The target is a bacterial ChsH2 C-terminal OB-fold domain-containing protein.

Target sequence: MSASGPQSQTSPGGAGVLTAPYTLEYTYRRSTGPLIGRFLAGLQEGRILGVRTRGGEVLVPPPEYAPGTGEALGELVEVAPTGVVTTWAWVREPRSRDPLSHPFAWALVRLDGATSGMLHVVDAGQPEEMSTGMRVRVRWREAREGSIRDIACFEPCEATP

Starting binder sequence: SLARAARRMLELLKAMVRWMPRAFGEPPDGFTEEEVEDIMSSLMAEAESEGMSDEDAMDFLKERLEEEFGYDFDFSEDEDDN

Co-folded model of the target and the binder:
Amino acid sequence: MSASGPQSQTSPGGAGVLTAPYTLEYTYRRSTGPLIGRFLAGLQEGRILGVRTRGGEVLVPPPEYAPGTGEALGELVEVAPTGVVTTWAWVREPRSRDPLSHPFAWALVRLDGATSGMLHVVDAGQPEEMSTGMRVRVRWREAREGSIRDIACFEPCEATP
Amino acid sequence: SLARAARRMLELLKAMVRWMPRAFGEPPDGFTEEEVEDIMSSLMAEAESEGMSDEDAMDFLKERLEEEFGYDFDFSEDEDDN
Repeated sequence: MSASGPQSQTSPGGAGVLTAPYTLEYTYRRSTGPLIGRFLAGLQEGRILGVRTRGGEVLVPPPEYAPGTGEALGELVEVAPTGVVTTWAWVREPRSRDPLSHPFAWALVRLDGATSGMLHVVDAGQPEEMSTGMRVRVRWREAREGSIRDIACFEPCEATP
Repeated sequence: SLARAARRMLELLKAMVRWMPRAFGEPPDGFTEEEVEDIMSSLMAEAESEGMSDEDAMDFLKERLEEEFGYDFDFSEDEDDN
């Protein structure tokens, strides 16, 4: 029971600030920062977290520092698993590591409650079903492991009341 | 407009460069964000030097970006004539 203040350290990773066992870069951690780690753990639980800036933006995925100002961020908030497509492109021939093995769209999805777009895939079936501004919802993987692939894809949906 | 289409495509491509290797576990292959910006700038400059209309430039970009990245961009939503 050190007097650890995670409060004397801002890292949520326990007592070892900057702990970073890894192969070769002793003090360098390969894991992402604490906020992205919380985001990934949230995905495993079926929750999507963003981070609120002092300016009132909600950024998803959460960066550790505010774009432009560099201010360290820490106020995690949950956003909805539904949102709108803000830009997209169709993939006719999926690559072996793509999240889907049939044609799909890569898209930026602005989730309800977020101010930024999150990159993922939309399983719309045909490119003609895609449009900027269309509503989509998360399709979760059943077996989740704390990665972006815990979201299997987004799919078209109707606005819900 | 052509400028709006180019910005949307560039925004998506940069997000892919930034997040695909980290989020989807793939090693970086292909392009940095700077290289994507340079490719887009070169394509826009080529369309301008050829005197293309906005519609022709959008078709040109669509073809070249698909060849380069494998993505089929739809610019029809950016063709507003006001």

All structures and binding outcomes here were computed, and none was measured.

The first round changed the binder's E to W at position 11, F to Y at 24, E to Y at 66 and F to E at 73. E11 had rested on target L108, F24 on target P99, W106, H120, I148 and R149, and F73 on target A89, while E66 formed a salt bridge with target R92. The resulting complex was predicted to be far looser than the starting one. The variant could not be placed reliably on the target, so the contacts offered no explanation.

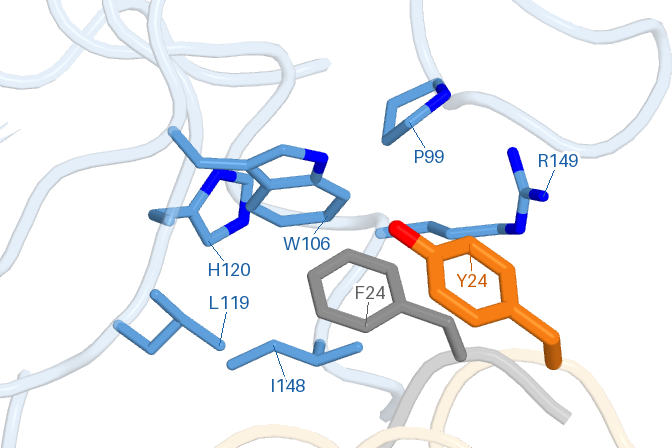
F to Y at position 24 beside target P99, W106, H120 and I148, with the old side chain gray, the new one orange and target residues blue. Here and below, any dashes link polar atoms that lie close in one sampled model; the description keeps to bonds found in a majority of the models.

Round 2 changed A to L at position 23, in the binder's first helix, where alanine had touched target I148. Predicted affinity increased, and this variant became the running best. Leucine kept I148 and also reached target I36, probably covering a hydrophobic patch that a methyl group was too small to span.

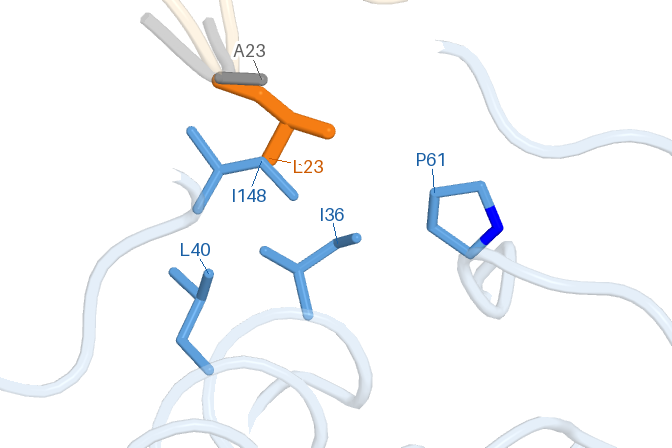
A to L at position 23, with target I36, L40, P61 and I148.

Round 3 changed L to Q at position 23, F to L at 24, E to M at 26 and S to A at 76. L23 and F24 had occupied neighbouring hydrophobic sites, E26 lay against target R97, and S76 grazed target W88 and T132. Together these changes sharply lowered modelled binding. Q23 lost target I36 and L24 lost target P99, though M26 reached target W106. A polar amide and a smaller side chain plausibly suited those hydrophobic sites poorly.

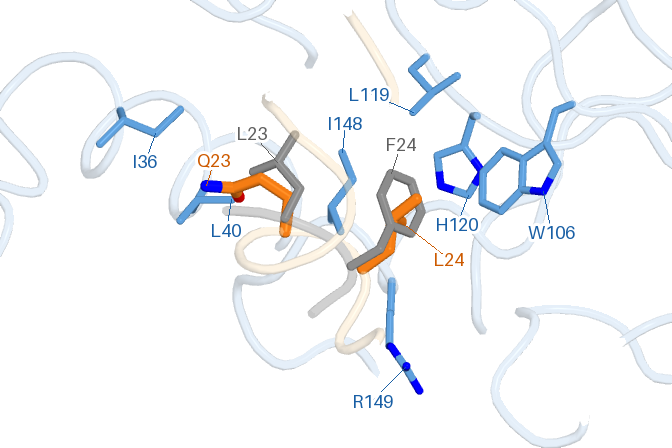
L to Q at position 23 and F to L at 24, with target I36, W106, H120 and I148.

Round 4 changed only F to M at position 24, replacing the ring held among target P99, W106, H120 and I148. The computed verdict was detrimental. Methionine merely brushed W106, and the backbone hydrogen bond to target R149 disappeared. A flexible hydrophobic chain apparently could not substitute for a broad, rigid ring.

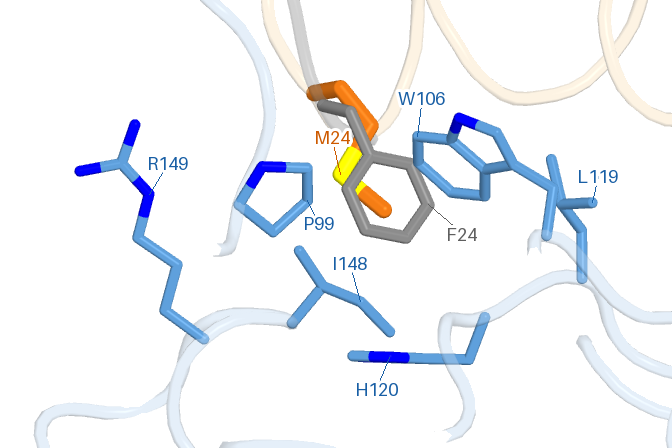
F to M at position 24, with target P99, W106, H120 and I148.

Round 5 changed R to T at position 8, A to F at 15, W to M at 19 and D to E at 72. R8 had hydrogen-bonded through its backbone to target T87, A15 touched target L108, W19 lay on target I36 and P61, and D72 engaged target W90 and R92. In a word, the prediction was worse. The binder shifted, and although F15 gained target L119 and E72 kept the polar links, T8 and M19 made only glancing contact. Weaker anchoring of the first helix may have been responsible.

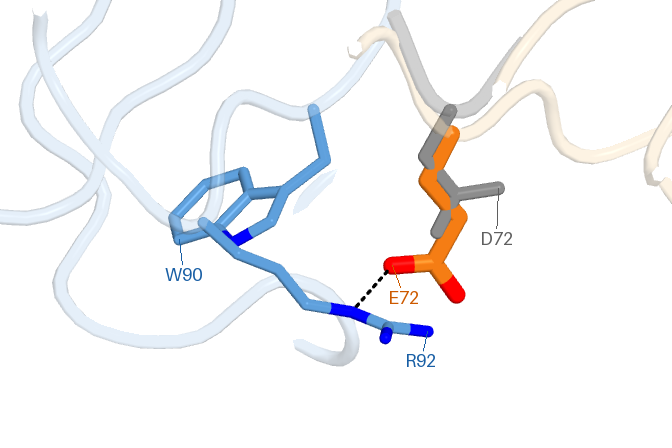
D to E at position 72, with target W90 and R92.

Round 6 changed D to S at position 74, a loop residue that had lain against target W88 and hydrogen-bonded to it. The complex was predicted to be about as tight as with the running best, which stayed in place. Serine kept the packing without the hydrogen bond, suggesting that the bond contributed little.

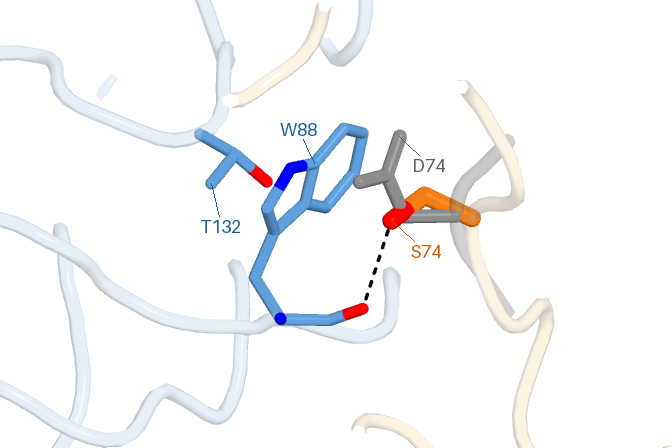
D to S at position 74, with target W88 and T132.

Round 7 changed F to V at position 24, F to E at 69, Y to M at 71 and D to Q at 80. F24 had filled its pocket, F69 and Y71 hydrogen-bonded to target R95, Y71 also covered target V91 and W106, and D80 touched target T132. Expected affinity decreased. V24 lost target H120, I148 and R149, while E69 and M71 made no lasting contact and Q80 stayed on T132. Either the underfilled pocket or the detachment around R95 could have mattered.

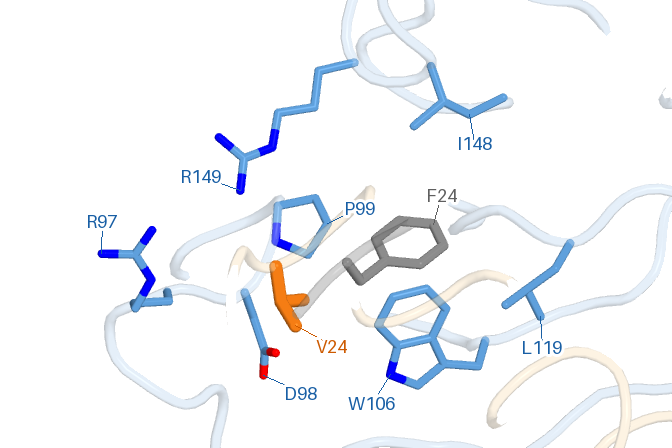
F to V at position 24, with target R97, P99, W106 and I148.

Round 8 changed R to M at position 22, L to F at 23, F to H at 24 and F to I at 69. R22 and L23 had shared target I36, F24 held the pocket, and the backbone of F69 bonded to target R95. Here modelled binding held steady, and the changes were not kept. H24 moved out to target R97, but F23 took over the pocket, including the backbone bond to target R149. The site seemed to accept a phenyl ring from either position.

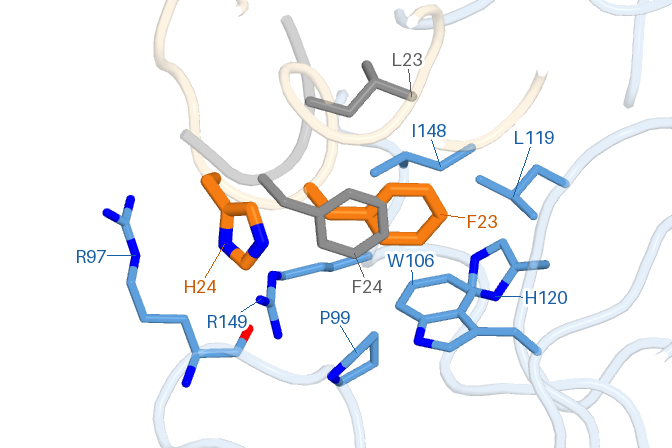
L to F at position 23 and F to H at 24, with the old binder laid onto the new pose beside target R97, P99, W106, H120 and I148.

Round 9 changed M to A at position 9, E to L at 26, E to K at 66 and Y to M at 71. M9 had grazed target T87, E26 lay on target R97 near the negative D98, E66 paired with target R92, and Y71 touched target V91, R95 and W106. The set was predicted to be beneficial and became the running best. L26 packed against R97 and W106, M71 settled on target A89 and V91, and binder F24 added target L119. Removing repulsion from D98 while adding hydrophobic contact may have outweighed placing the positive K66 near R92, but no change was tested alone.

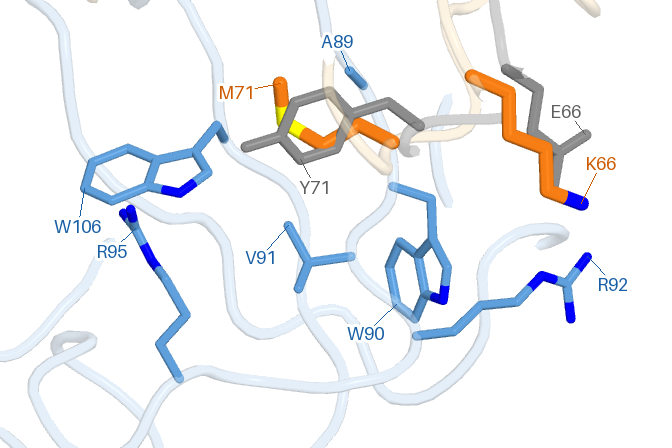
Y to M at position 71 and E to K at 66, with target A89, V91, R92, R95 and W106.

Round 10 changed R to K at position 22, L to F at 23, L to Y at 26 and F to M at 73. R22 had touched target I36, L23 target I36 and I148, L26 target R97 and W106, and F73 target A89. The computed result was worse. K22 gained a salt bridge to target E64, F23 spread onto target F39, L40 and P61, and Y26 traded W106 for a hydrogen bond to target D98. Meanwhile M73 took up target V91 and W106 as binder M71 lost its contacts. The added contacts perhaps failed to repay this rearrangement.

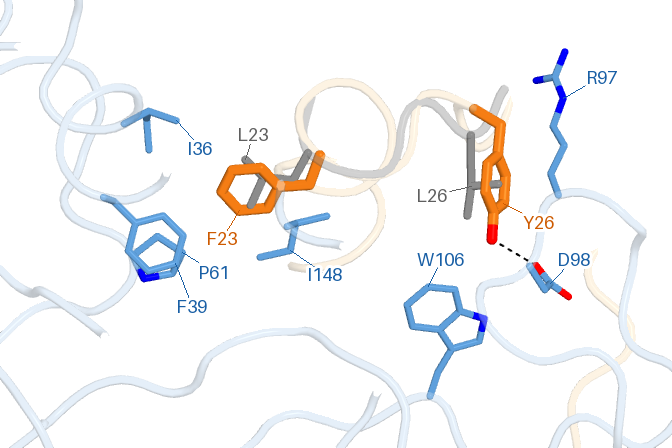
L to F at position 23 and L to Y at 26, with target I36, F39, R97, D98 and W106.

Round 11 changed W to V at position 19, F to L at 24, D to Q at 72 and F to M at 73. W19 had covered target I36 and P61, F24 the pocket and F73 target A89, while D72 paired with target R92. This complex was likely far looser than with the running best. V19 lost contact, L24 retained only target W106 and I148, and the neutral Q72 gave up the salt bridge. Shrinking both aromatic residues of the first helix probably contributed much of the loss.

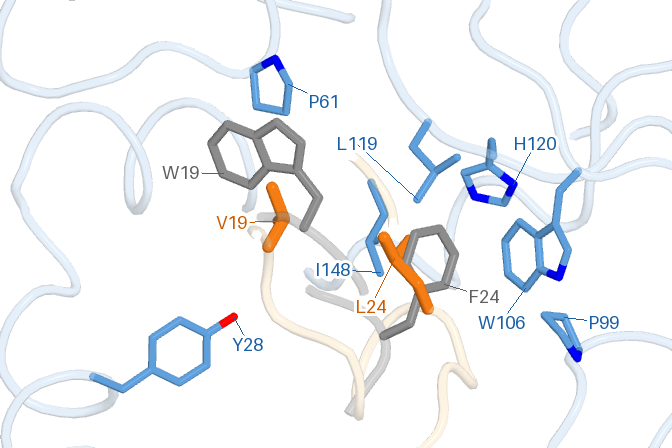
W to V at position 19 and F to L at 24, with target P61, P99, W106 and I148.

Round 12 changed R to K at position 22, F to Y at 24, L to I at 61 and M to I at 71. R22 had touched target I36, F24 the pocket and M71 target A89 and V91, while binder L61 made no steady contact. Predicted affinity fell. Y24 stayed in the pocket and hydrogen-bonded to the backbone of target L119, but the binder shifted, K22 nearly left I36, and I71 only skimmed target R95. Accommodating the hydroxyl or the branched I71 may have disturbed the fit.

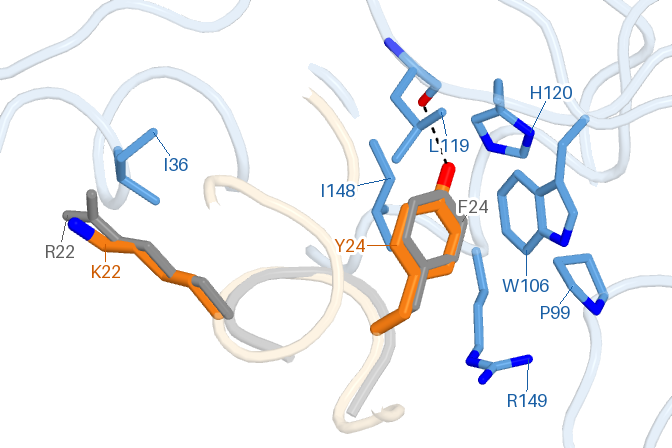
F to Y at position 24 and R to K at 22, with target I36, W106, L119 and H120.

Round 13 changed W to Y at position 19, M to L at 20, E to D at 34 and D to E at 59. W19 had lain on target I36 and P61 and M20 on target W106, whereas the acidic residues had no stable target partners. These changes left modelled binding steady and were not carried forward. Y19 kept P61, and L20 kept W106 while adding target L119. Similar chemistry seemed sufficient at both positions.

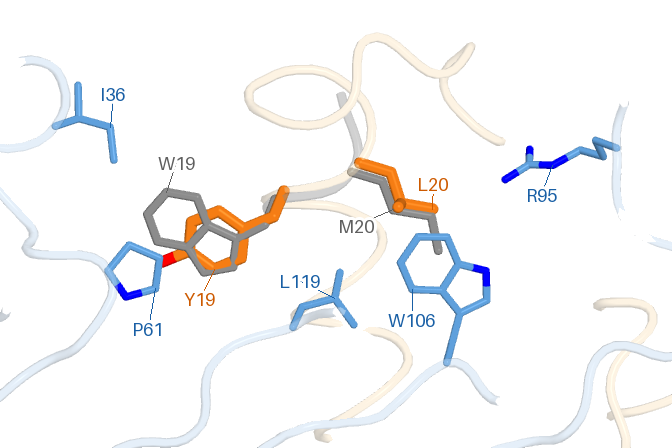
W to Y at position 19 and M to L at 20, with target I36, P61, W106 and L119.

Round 14 changed M to L at position 16, where the first helix met target W106 and L119. The change was computed to be inconsequential and was not kept. Leucine touched the same residues, suggesting that a medium-sized hydrophobic side chain was enough.

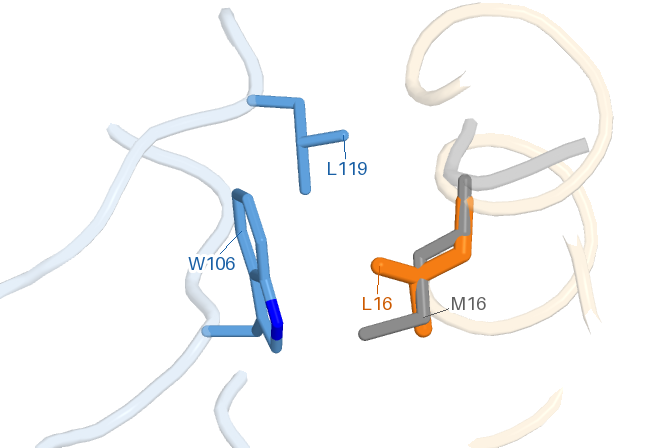
M to L at position 16, with target W106 and L119.

Round 15 changed L to Y at position 12, A to I at 15, P to Y at 27 and M to F at 71. L12 had sat on target W88, A89, A107 and L108, A15 on target L108 and M71 on target A89 and V91, while P27 brushed target R95 and R97. The prediction came out much worse. Y12 hydrogen-bonded to the backbone of target W106 but left A89, F71 lost V91, and Y27 found no partner. Binder R8 also lost its backbone bond to target T87, so the extra bulk may have pushed the helix off its seat on the target's strands.

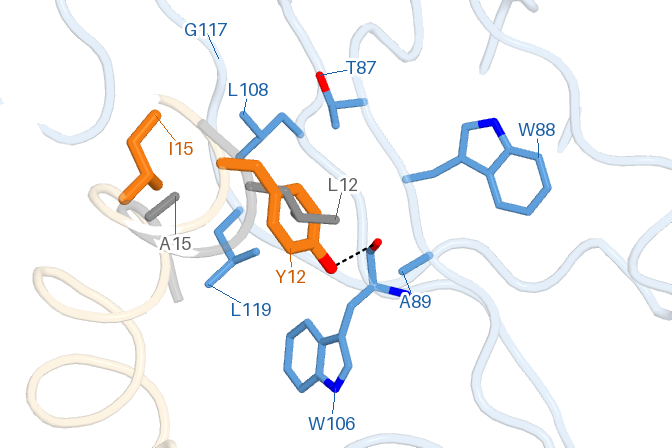
L to Y at position 12 and A to I at 15, with target T87, W88, A89, W106 and L108.

Round 16 changed only F to L at position 24, whose ring had contacted target P99, W106, L119, H120 and I148. The complex was predicted to be looser than with the running best. Leucine held only I148 and lost the backbone bond to target R149. This isolated a cost that probably also contributed in rounds 3 and 11.

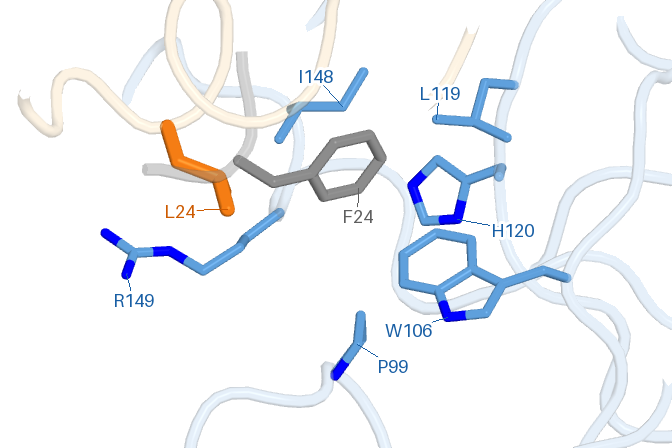
F to L at position 24, with target P99, W106, L119, H120 and I148.

Round 17 changed only W to Y at position 19, over target I36 and P61. Predicted affinity was maintained, and the running best kept its tryptophan. Tyrosine gave up I36 but stayed on P61, which methionine and valine had failed to hold well. A flat ring against the proline was probably the useful feature.

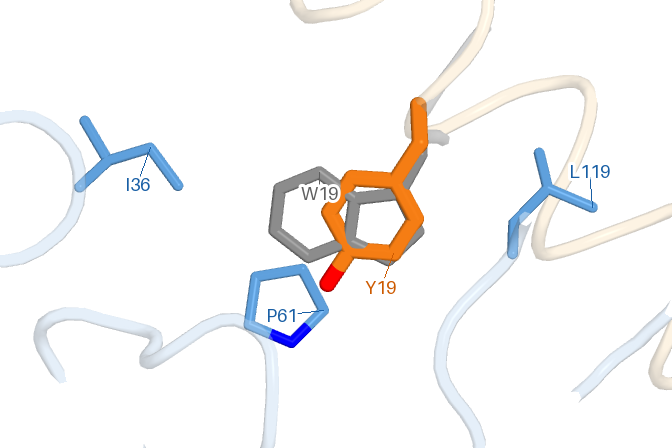
W to Y at position 19, with target I36, P61 and L119.

Round 18 changed S to A at position 49, in the second helix, where serine had no lasting target contact. Computed binding was essentially unaltered, and the change was not kept. Alanine likewise stayed clear of the target.

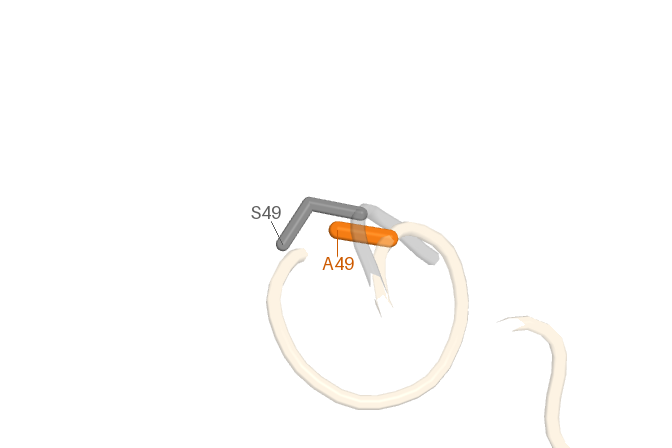
S to A at position 49, with no target residue close enough to be drawn.

The best design overall was that of round 9, combining A to L at position 23 with M to A at 9, E to L at 26, E to K at 66 and Y to M at 71. It was predicted to bind far better than the start, with a confidently modelled interface.

Final binder sequence: SLARAARRALELLKAMVRWMPRLFGLPPDGFTEEEVEDIMSSLMAEAESEGMSDEDAMDFLKERLKEEFGMDFDFSEDEDDN

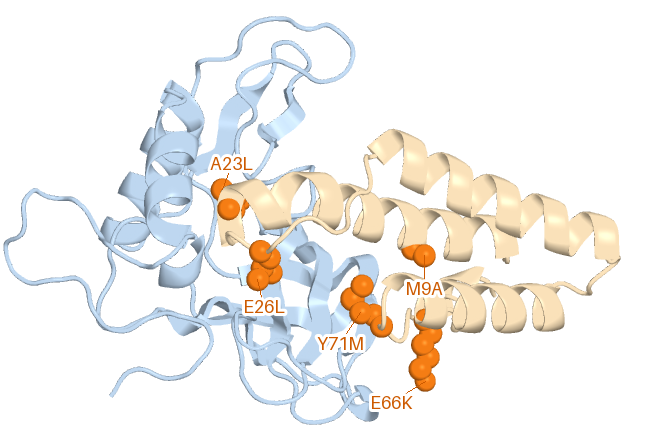
The whole final complex, with the target pale blue, the binder pale orange and the side chains that differ from the start as orange spheres.

Above all, the predictions favored a phenylalanine in the pocket formed by target P99, W106, L119, H120 and I148, normally supplied by binder position 24. Along the same helix they favored leucine at 23 against target I36 and I148, an aromatic ring at 19 on target P61, and methionine or leucine at 16 and 20 against target W106. Leucine at 12 and alanine at 15 suited the strand surface around target L108. Leucine at 26 and methionine at 71 belonged to the best combination, though neither earned individual credit. Beyond these, binder F73 covered target A89, while the backbones of D72 and D74 paired with target W90 and W88, and the side chain at 74 tolerated serine.

The clearest thing to avoid was an aliphatic replacement for F24. With less certainty, since those changes came in groups, the predictions also disfavored losing the ring at 19, making 23 polar and adding bulk at 12 and 15. Extra hydrogen bonds or salt bridges did not rescue designs whose hydrophobic packing had been disturbed.